# Substitutions in a nanobody designed against a Mesorhizobium RNA-binding protein

The target is an RNA-binding protein from Mesorhizobium.

Target sequence: MPFSRYNGVFEPADLELLQRVFNQLCYERRLAQKDREQREDLATQIIREFNSGTTDEADLLQAFSRRHRRA

Starting nanobody (VHH), numbered sequentially like the target: QLQLQESGPGLVKPSETLSLTCTVSGGSISSGYAILSWIRQPPGKGLEWIGHIFPSGSTYYNPSLENRVTISVDTSKNQFSLKLSSVTAADTAVYYCARISLGDSGSGPSYYRGQGTLVTVSS

Modelled complex:
């Protein structure tokens, strides 16, 4: 993760975007609230990807599609 | 509602270990899908991410610091901590703790950061 882009500040719109991406991916991957470890890992990966410079909602969703999961 | 407060010595000698604790009040550090972070800002420079920990204990560290950094969490005390070993003058900075959380269905995300504490590394 390129730390030089992380400034430690999240705008309210960023938080809402991250939440929408998280909710959609949990739905697509069939992760229920009981799947806590998997949901925690996903939340971590989404925030890391956002901090690396992928800040568009569609691009974030695409980065975590089954075809691109290994990246 | 949630408040984060950094605590620890403001002066640390070279070669020693910098040790800070972040205390979370006004709610549980484990609620939602929380990420508990340490960030620092050296004088006149930008923010540098140090690392983060989940309440479950899983850690992620900035590669430039990972050989010297340990982050830990104690959910029963609602606290998480930073230890940075073998400090030099380059480690002088304002240190911040932060918590970002994504919520479950029906709850929203949150982000909180402490006001920061200056740690000076000096003889």
């Amino acid at each position: 993760m390129p730390f030089s882009r992380y400034n430690g500040v999240f705008e309210p719109a960023d938080l809402e975007l991250l939440q929408r991406v998280f909710n959609q991916l949990c739905y697509e991957r069939r992760l229920a609230q009981k799947d806590r470890e998997q949901r925690e890992d996903l939340a971590t990966q989404i925030i890391r990807e956002f901090n690396s410079g992928t800040t568009d909602e569609a691009d974030l969703l695409q980065a975590f599609s089954r075809r691109h999961r290994r990246a | 509602q949630l408040q984060l407060q950094e605590s620890g010595p403001g002066l640390v000698k070279p070669s020693e270990t910098l040790s800070l604790t972040c205390t979370v009040s006004g709610g549980s550090i484990s609620s939602g899908y929380a990420i508990l972070s340490w960030i620092r800002q050296p004088p006149g420079k930008g923010l540098e991410w140090i690392g983060h920990i989940f309440p479950s204990g899983s850690t992620y560290y900035n590669p430039s610091l990972e050989n010297r950094v340990t982050i830990s969490v104690d959910t029963s005390k609602n606290q998480f901590s930073l230890k940075l070993s073998s400090v030099t003058a380059a480690d002088t900075a304002v240190y911040y703790c932060a918590r970002i959380s994504l919520g479950d269905s029906g709850s929203g995300p949150s982000y909180y950061r402490g006001q920061g504490t200056l740690v000076t590394v000096s003889s």

All structures and effects on binding are computed, not measured.

## Step 1: Y33L/S107L/P109A

With Y33L/S107L/P109A, predicted binding holds about steady, and the starting design remains the parent sequence. In CDR1, L33 keeps tyrosine's packing against target F22 but loses R39 and E40. In CDR3, A109 retains only target L15, and L107 stays peripheral. New CDR2 hydrogen bonds to target T44 and E40 may offset the losses.

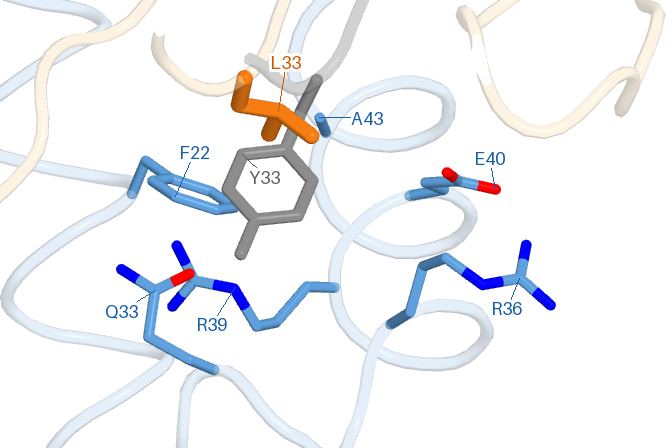
Y33L near target F22, R39 and E40, with the old side chain in gray, the new one in orange and target residues in blue. Each close-up shows one of several predicted models, with close polar atoms joined by dashes; some don't hold up in repeat predictions, and the text doesn't count them.

## Step 2: I100V/S105A

In predicted binding, the I100V/S105A variant is improved, and it becomes the parent sequence. In CDR3, the shorter V100 keeps target F10 and releases L15, while A105, like serine, only grazes target Q33. Binder D104 gains a salt bridge to target R39, a plausible source of the benefit that cannot be assigned to either substitution alone.

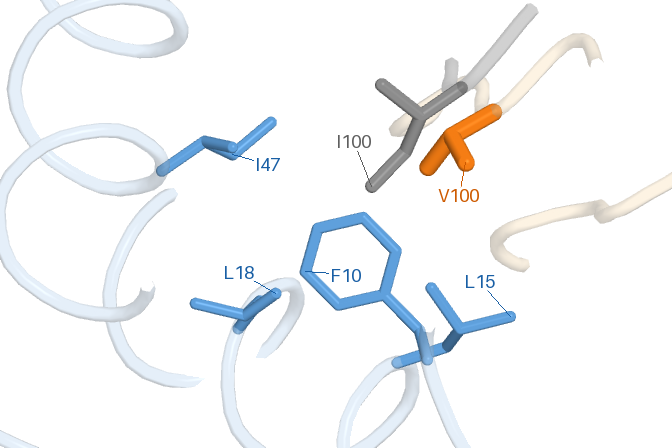
I100V beside target F10, L15, L18 and I47.

## Step 3: G32T/G108H

For binding to the target, G32T/G108H is predicted to be harmful and is not retained. T32 in CDR1 loses glycine's backbone hydrogen bond to target R36, and H108 in CDR3 merely brushes target E16. Binder L102 also leaves target L18, although D104 gains a hydrogen bond to target Q33. One or both glycines may permit loop shapes that larger residues disfavor.

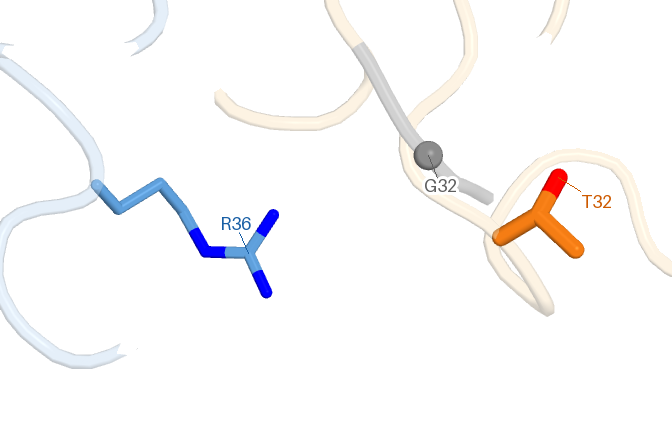
G32T beside target R36.

## Step 4: G103E/S107N

According to the model, G103E/S107N likely diminishes binding, so the parent sequence stands. In CDR3, E103 preserves the backbone hydrogen bond to target Q19, and N107 remains marginal. The losses lie elsewhere: binder G32, L102 and D104 give up contacts with target R36, Q19 and Q33, respectively, suggesting that the loops shift.

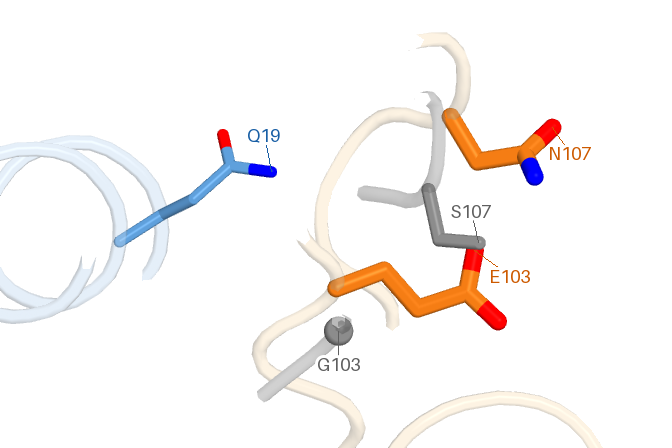
G103E/S107N beside target Q19.

## Step 5: H52L/L102W

As a variant of the parent sequence, H52L/L102W is predicted to be a far weaker binder and is discarded. L52 in CDR2 now packs against target I47, and W102 in CDR3 exchanges target Q19 for A43 and I47. However, backbone hydrogen bonds to target R36 and Q19 disappear, as does binder F54's packing with target T44. The bulky indole may gain its contacts by displacing its neighbors.

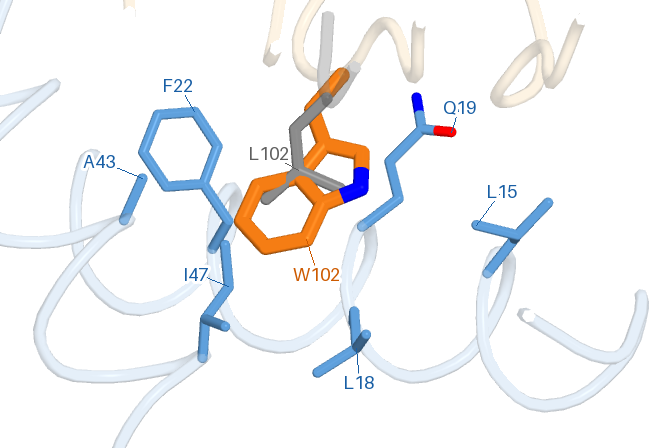
L102W among target L18, Q19, F22, A43 and I47.

## Step 6: S31W/Y33N/G103S

The computed assessment of S31W/Y33N/G103S is a probable loss in affinity, and the parent sequence is kept. W31 in CDR1 finds no stable partner. N33 retains target F22 but loses R36, R39 and E40, as might follow from replacing a broad ring with a short amide. S103 also forfeits the backbone hydrogen bond to target Q19, so the cause may be shared.

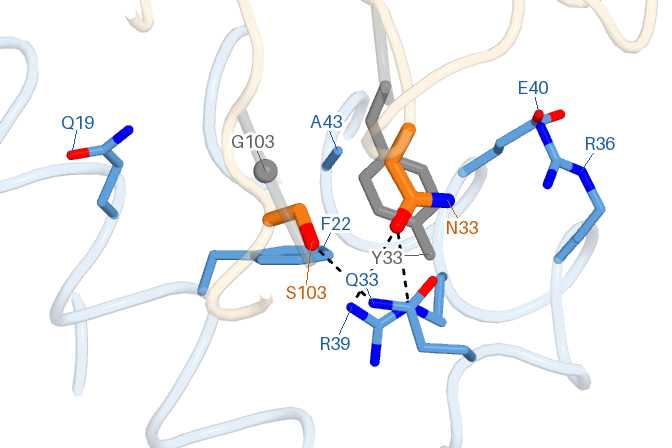
Y33N/G103S near target Q19, F22, R36, R39 and E40.

## Step 7: G103Y/Y111W

With G103Y/Y111W, predicted binding weakens sharply, and neither substitution is kept. Y103 lacks the backbone hydrogen bond to target Q19, and W111, late in CDR3, lies against target V9 instead of L15. Contacts with target R36 and Q33 are also lost, suggesting that the added aromatic bulk is poorly accommodated.

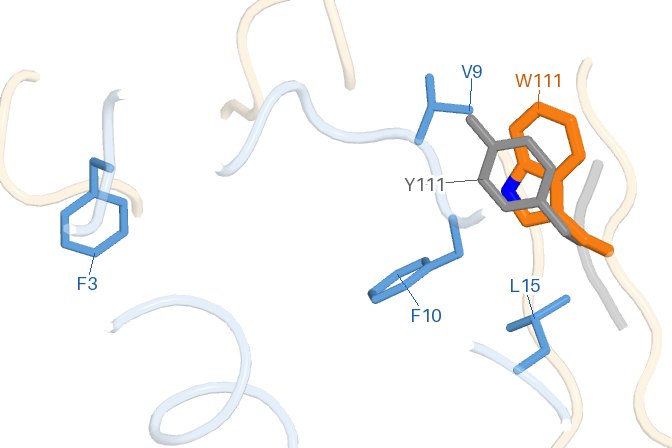
Y111W near target F3, V9, F10 and L15.

## Step 8: S30E/S31N

In modelled binding, the S30E/S31N variant is impaired and is set aside. Both CDR1 serines only skim target R36; E30 does the same, forming no salt bridge despite its charge, and N31 has no persistent contact. These small differences do not explain the result.

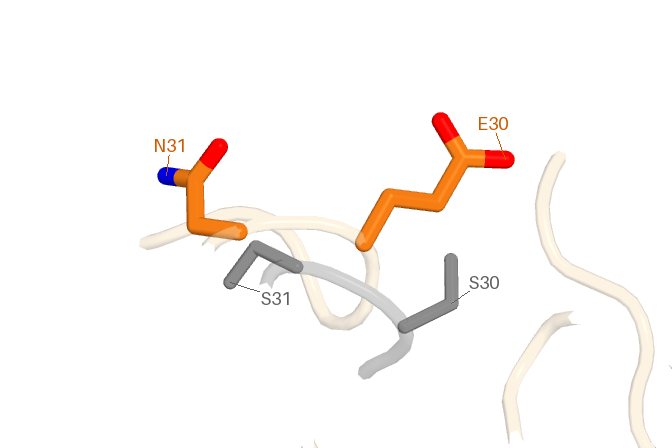
S30E/S31N, with no target residue close enough to be drawn.

## Step 9: L102R/S110W

For target binding, L102R/S110W is predicted to be severely harmful and is rejected. The variant cannot be placed reliably on the target, so its contacts are unknown. In the parent, L102 rests against target L18, Q19 and F22, whereas S110 hardly reaches target L15. Burying a charge in that largely nonpolar patch is probably costly, though the tryptophan may contribute.

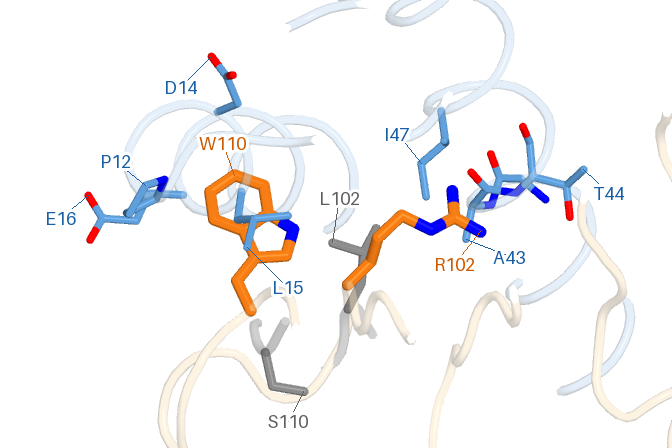
L102R/S110W laid onto the parent's pose, near target P12, L15, E16, A43 and I47.

## Step 10: Y60L/S101A/G103Q

The model indicates that Y60L/S101A/G103Q likely enhances binding, and all three substitutions enter the parent sequence. In CDR2, L60 keeps target R48 and trades T44 for N51. Binder H52 gains packing with target F10, and binder F54 with target I47 and R48, so the smaller leucine may let CDR2 settle closer. A101 only grazes target Q19, while Q103 preserves the backbone hydrogen bond to it. The individual contributions are unresolved.

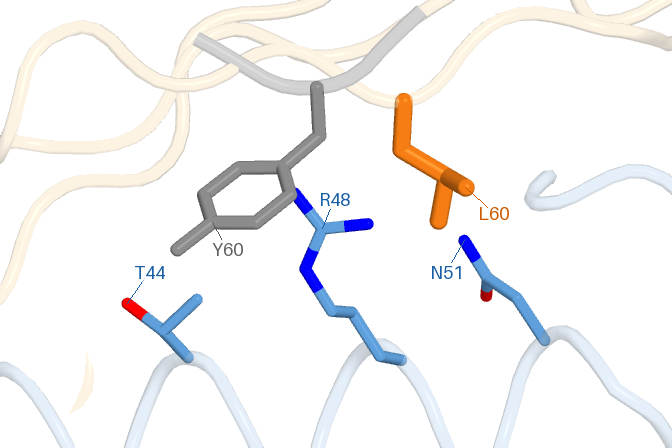
Y60L beside target T44, R48 and N51.

## Step 11: F54Y/L102N

Relative to the parent sequence, F54Y/L102N is a much weaker predicted binder and is not carried forward. The nanobody adopts a different pose. Y54 replaces packing against target T44, I47 and R48 with a hydrogen bond to N51. N102 leaves target L18, Q19 and F22 to hydrogen-bond with T44 and the E40 backbone. These polar contacts appear to be poor compensation for the nonpolar packing.

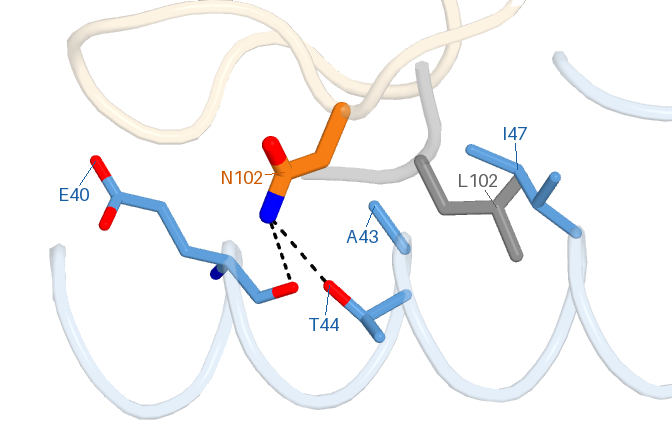
L102N near target E40, A43, T44 and I47, with the parent laid onto the variant's pose.

## Step 12: Y33E/S58T/S107N

The prediction for Y33E/S58T/S107N is a probable drop in affinity, leaving the parent sequence in place. E33 forms a salt bridge with target R39 and a hydrogen bond to the E40 backbone, but packs less broadly. In CDR2, T58 loses serine's hydrogen bond to target R48, and binder H52, F54 and T59 lose contacts with target N51 or R48. The new charge pair apparently cannot cover these losses.

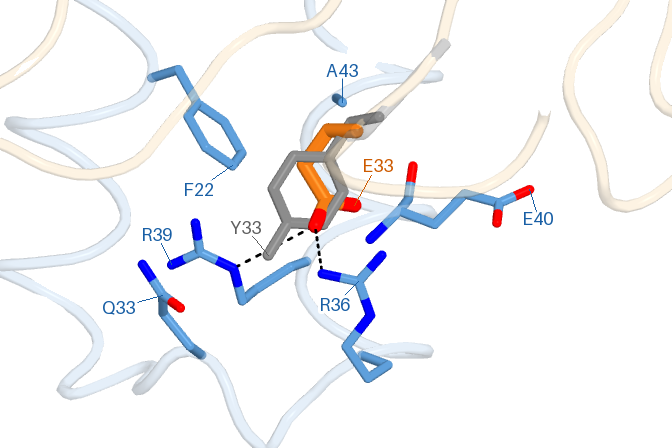
Y33E near target F22, R36, R39 and E40.

## Step 13: F54Y/D104K

With F54Y/D104K, predicted binding falls steeply, and the variant is dropped. No dependable pose emerges. Lysine puts a positive charge where binder D104 pairs with target R39, which probably causes repulsion. However, F54Y is also present in the large loss of step 11, so its added hydroxyl may be responsible too.

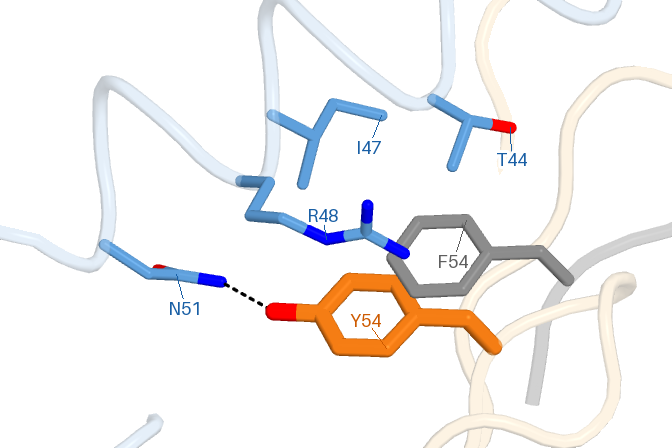
F54Y beside target T44, I47, R48 and N51.

## Step 14: Y33I/A101R/Y111V

In computed binding, the Y33I/A101R/Y111V variant is strongly impaired and is not adopted. I33 still packs against target F22, R39 and E40, but its side chain cannot hydrogen-bond to R39. R101 has no lasting partner, and V111 meets target Y6 instead of L15. Hydrogen bonds to target R36 and N51 and framework packing with target V9 also vanish, suggesting a widespread disturbance.

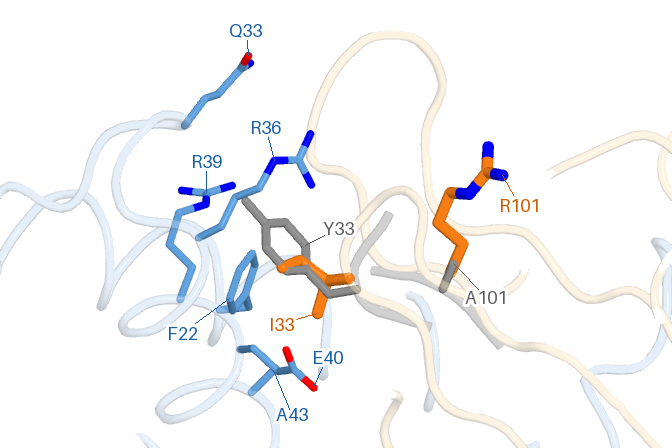
Y33I/A101R with target F22, R36, R39 and E40.

## Step 15: S30I/I35A

For binding to the target, S30I/I35A is predicted to be beneficial, and both CDR1 substitutions join the parent sequence. I30, like serine, makes only glancing contact with target R36, and A35 gives up most of isoleucine's packing against target I47. The contacts do not account for the gain.

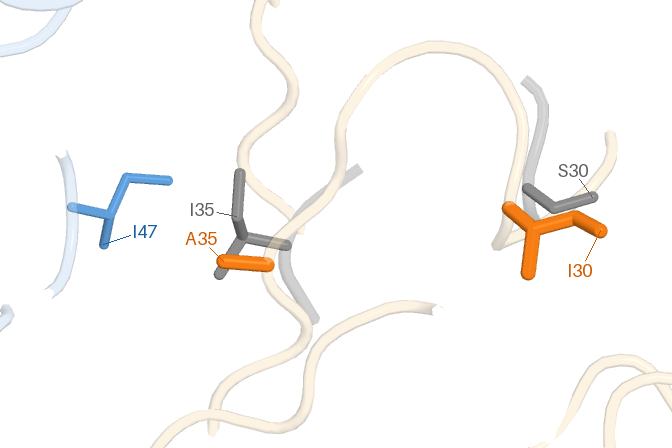
S30I/I35A with target I47.

## Step 16: Y33W/D104Y/P109A

By the model's estimate, Y33W/D104Y/P109A likely diminishes binding greatly, so the parent sequence is unchanged. W33 loses tyrosine's packing and hydrogen bond, only brushing target E40. Y104 lies against target A32, Q33 and R39 but cannot form the salt bridge. A109 keeps target L15 and bonds to Q19 through its backbone. Losing both polar links to target R39 plausibly outweighs the packing gained elsewhere.

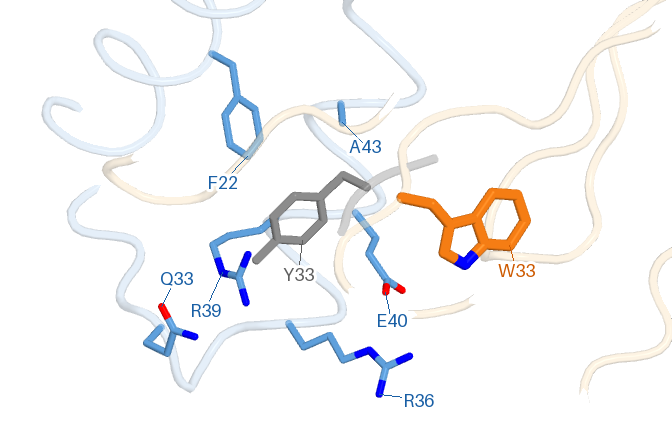
Y33W near target F22, R39, E40 and A43.

## Step 17: A105P/G108P/S110T

As a variant of the parent sequence, A105P/G108P/S110T is predicted to bind about equally well and is not retained. P105 gains packing with target N23, and binder L102 with target A43, while P108 stays marginal and T110 makes no steady contact. This stretch of CDR3 seems to tolerate rigid prolines without clear benefit.

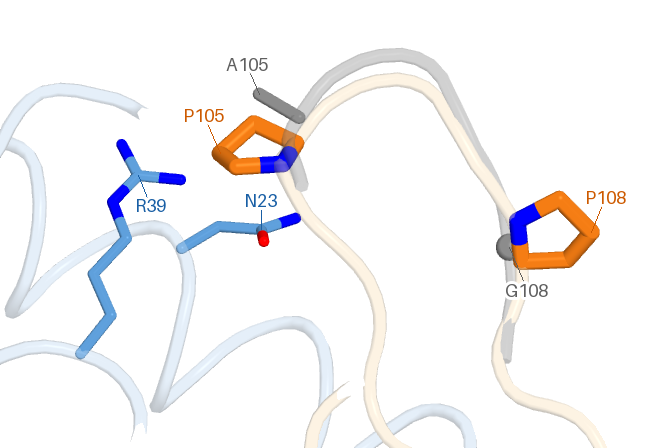
A105P/G108P near target N23 and R39.

## Step 18: A105L/S107T

The expectation for A105L/S107T is a probable loss in affinity, and the parent sequence stands. L105 packs against target N23, which alanine scarcely reaches, and T107, like serine, only skims target Q19. Proline makes the same N23 contact in step 17 without a net penalty, so the contacts leave this decline unexplained.

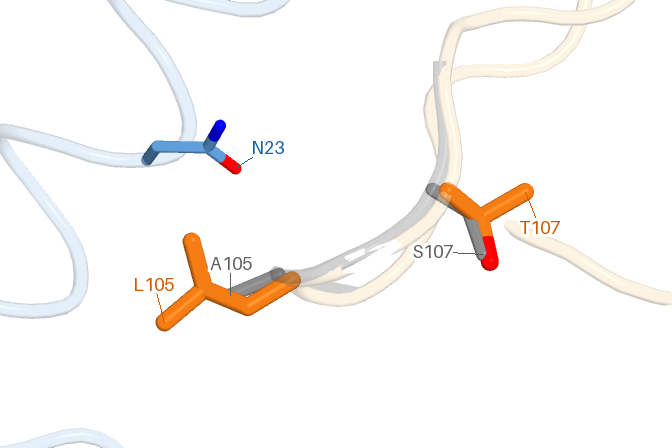
A105L/S107T near target N23.

## Final design

The best design is that of step 15, which carries S30I/I35A/Y60L/I100V/S101A/G103Q/S105A. It is predicted to bind far better than the starting nanobody, and its interface is modelled with confidence.

Final sequence: QLQLQESGPGLVKPSETLSLTCTVSGGSIISGYAALSWIRQPPGKGLEWIGHIFPSGSTLYNPSLENRVTISVDTSKNQFSLKLSSVTAADTAVYYCARVALQDAGSGPSYYRGQGTLVTVSS

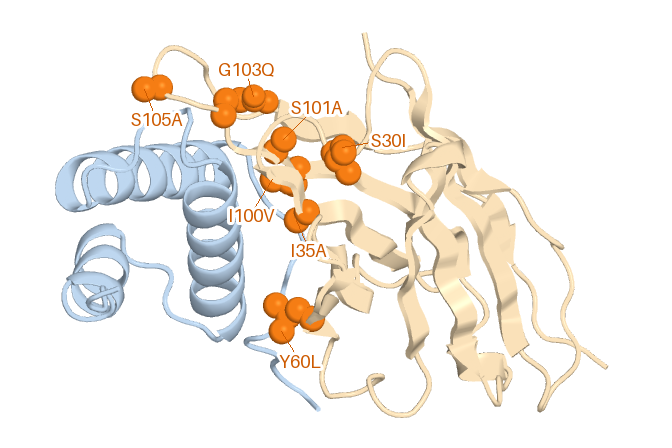
The final complex, with the target in pale blue, the binder in pale orange and side chains that differ from the start as orange spheres.

## What the predictions favor

The predictions favor medium-sized nonpolar side chains in CDR3: V100 against target F10 and L15, and L102 against target L18, Q19 and F22. Binder P109 and Y111 also cover target L15. Every variant that makes position 102 bulky, charged or polar, or replaces Y111, fares far worse, although each carries other substitutions.

Around target R39, the favored partners are an acidic D104 for the salt bridge and Y33 for both ring packing and a hydrogen bond. Among variants at binder position 33, only the one containing leucine holds level. Position 103 binds target Q19 through its backbone; glycine and glutamine are compatible, whereas variants with glutamate, serine or tyrosine decline.

Along the target helix spanning T44 to N51, the preferred CDR2 combines nonpolar F54 and L60 with hydrogen bonds from H52, S58 and the T59 backbone. Binder framework residues I39, L47, W49 and P63 cover the target loop at Y6, G8 and V9, but are untested by substitution.

The predictions argue against replacing binder F54 with tyrosine, removing the charge at 104, or assuming that a new contact means tighter binding. Each improving step includes a smaller side chain at a packing position (I100V, Y60L or I35A). None is tested alone, but together they suggest that this target favors close fit over added bulk.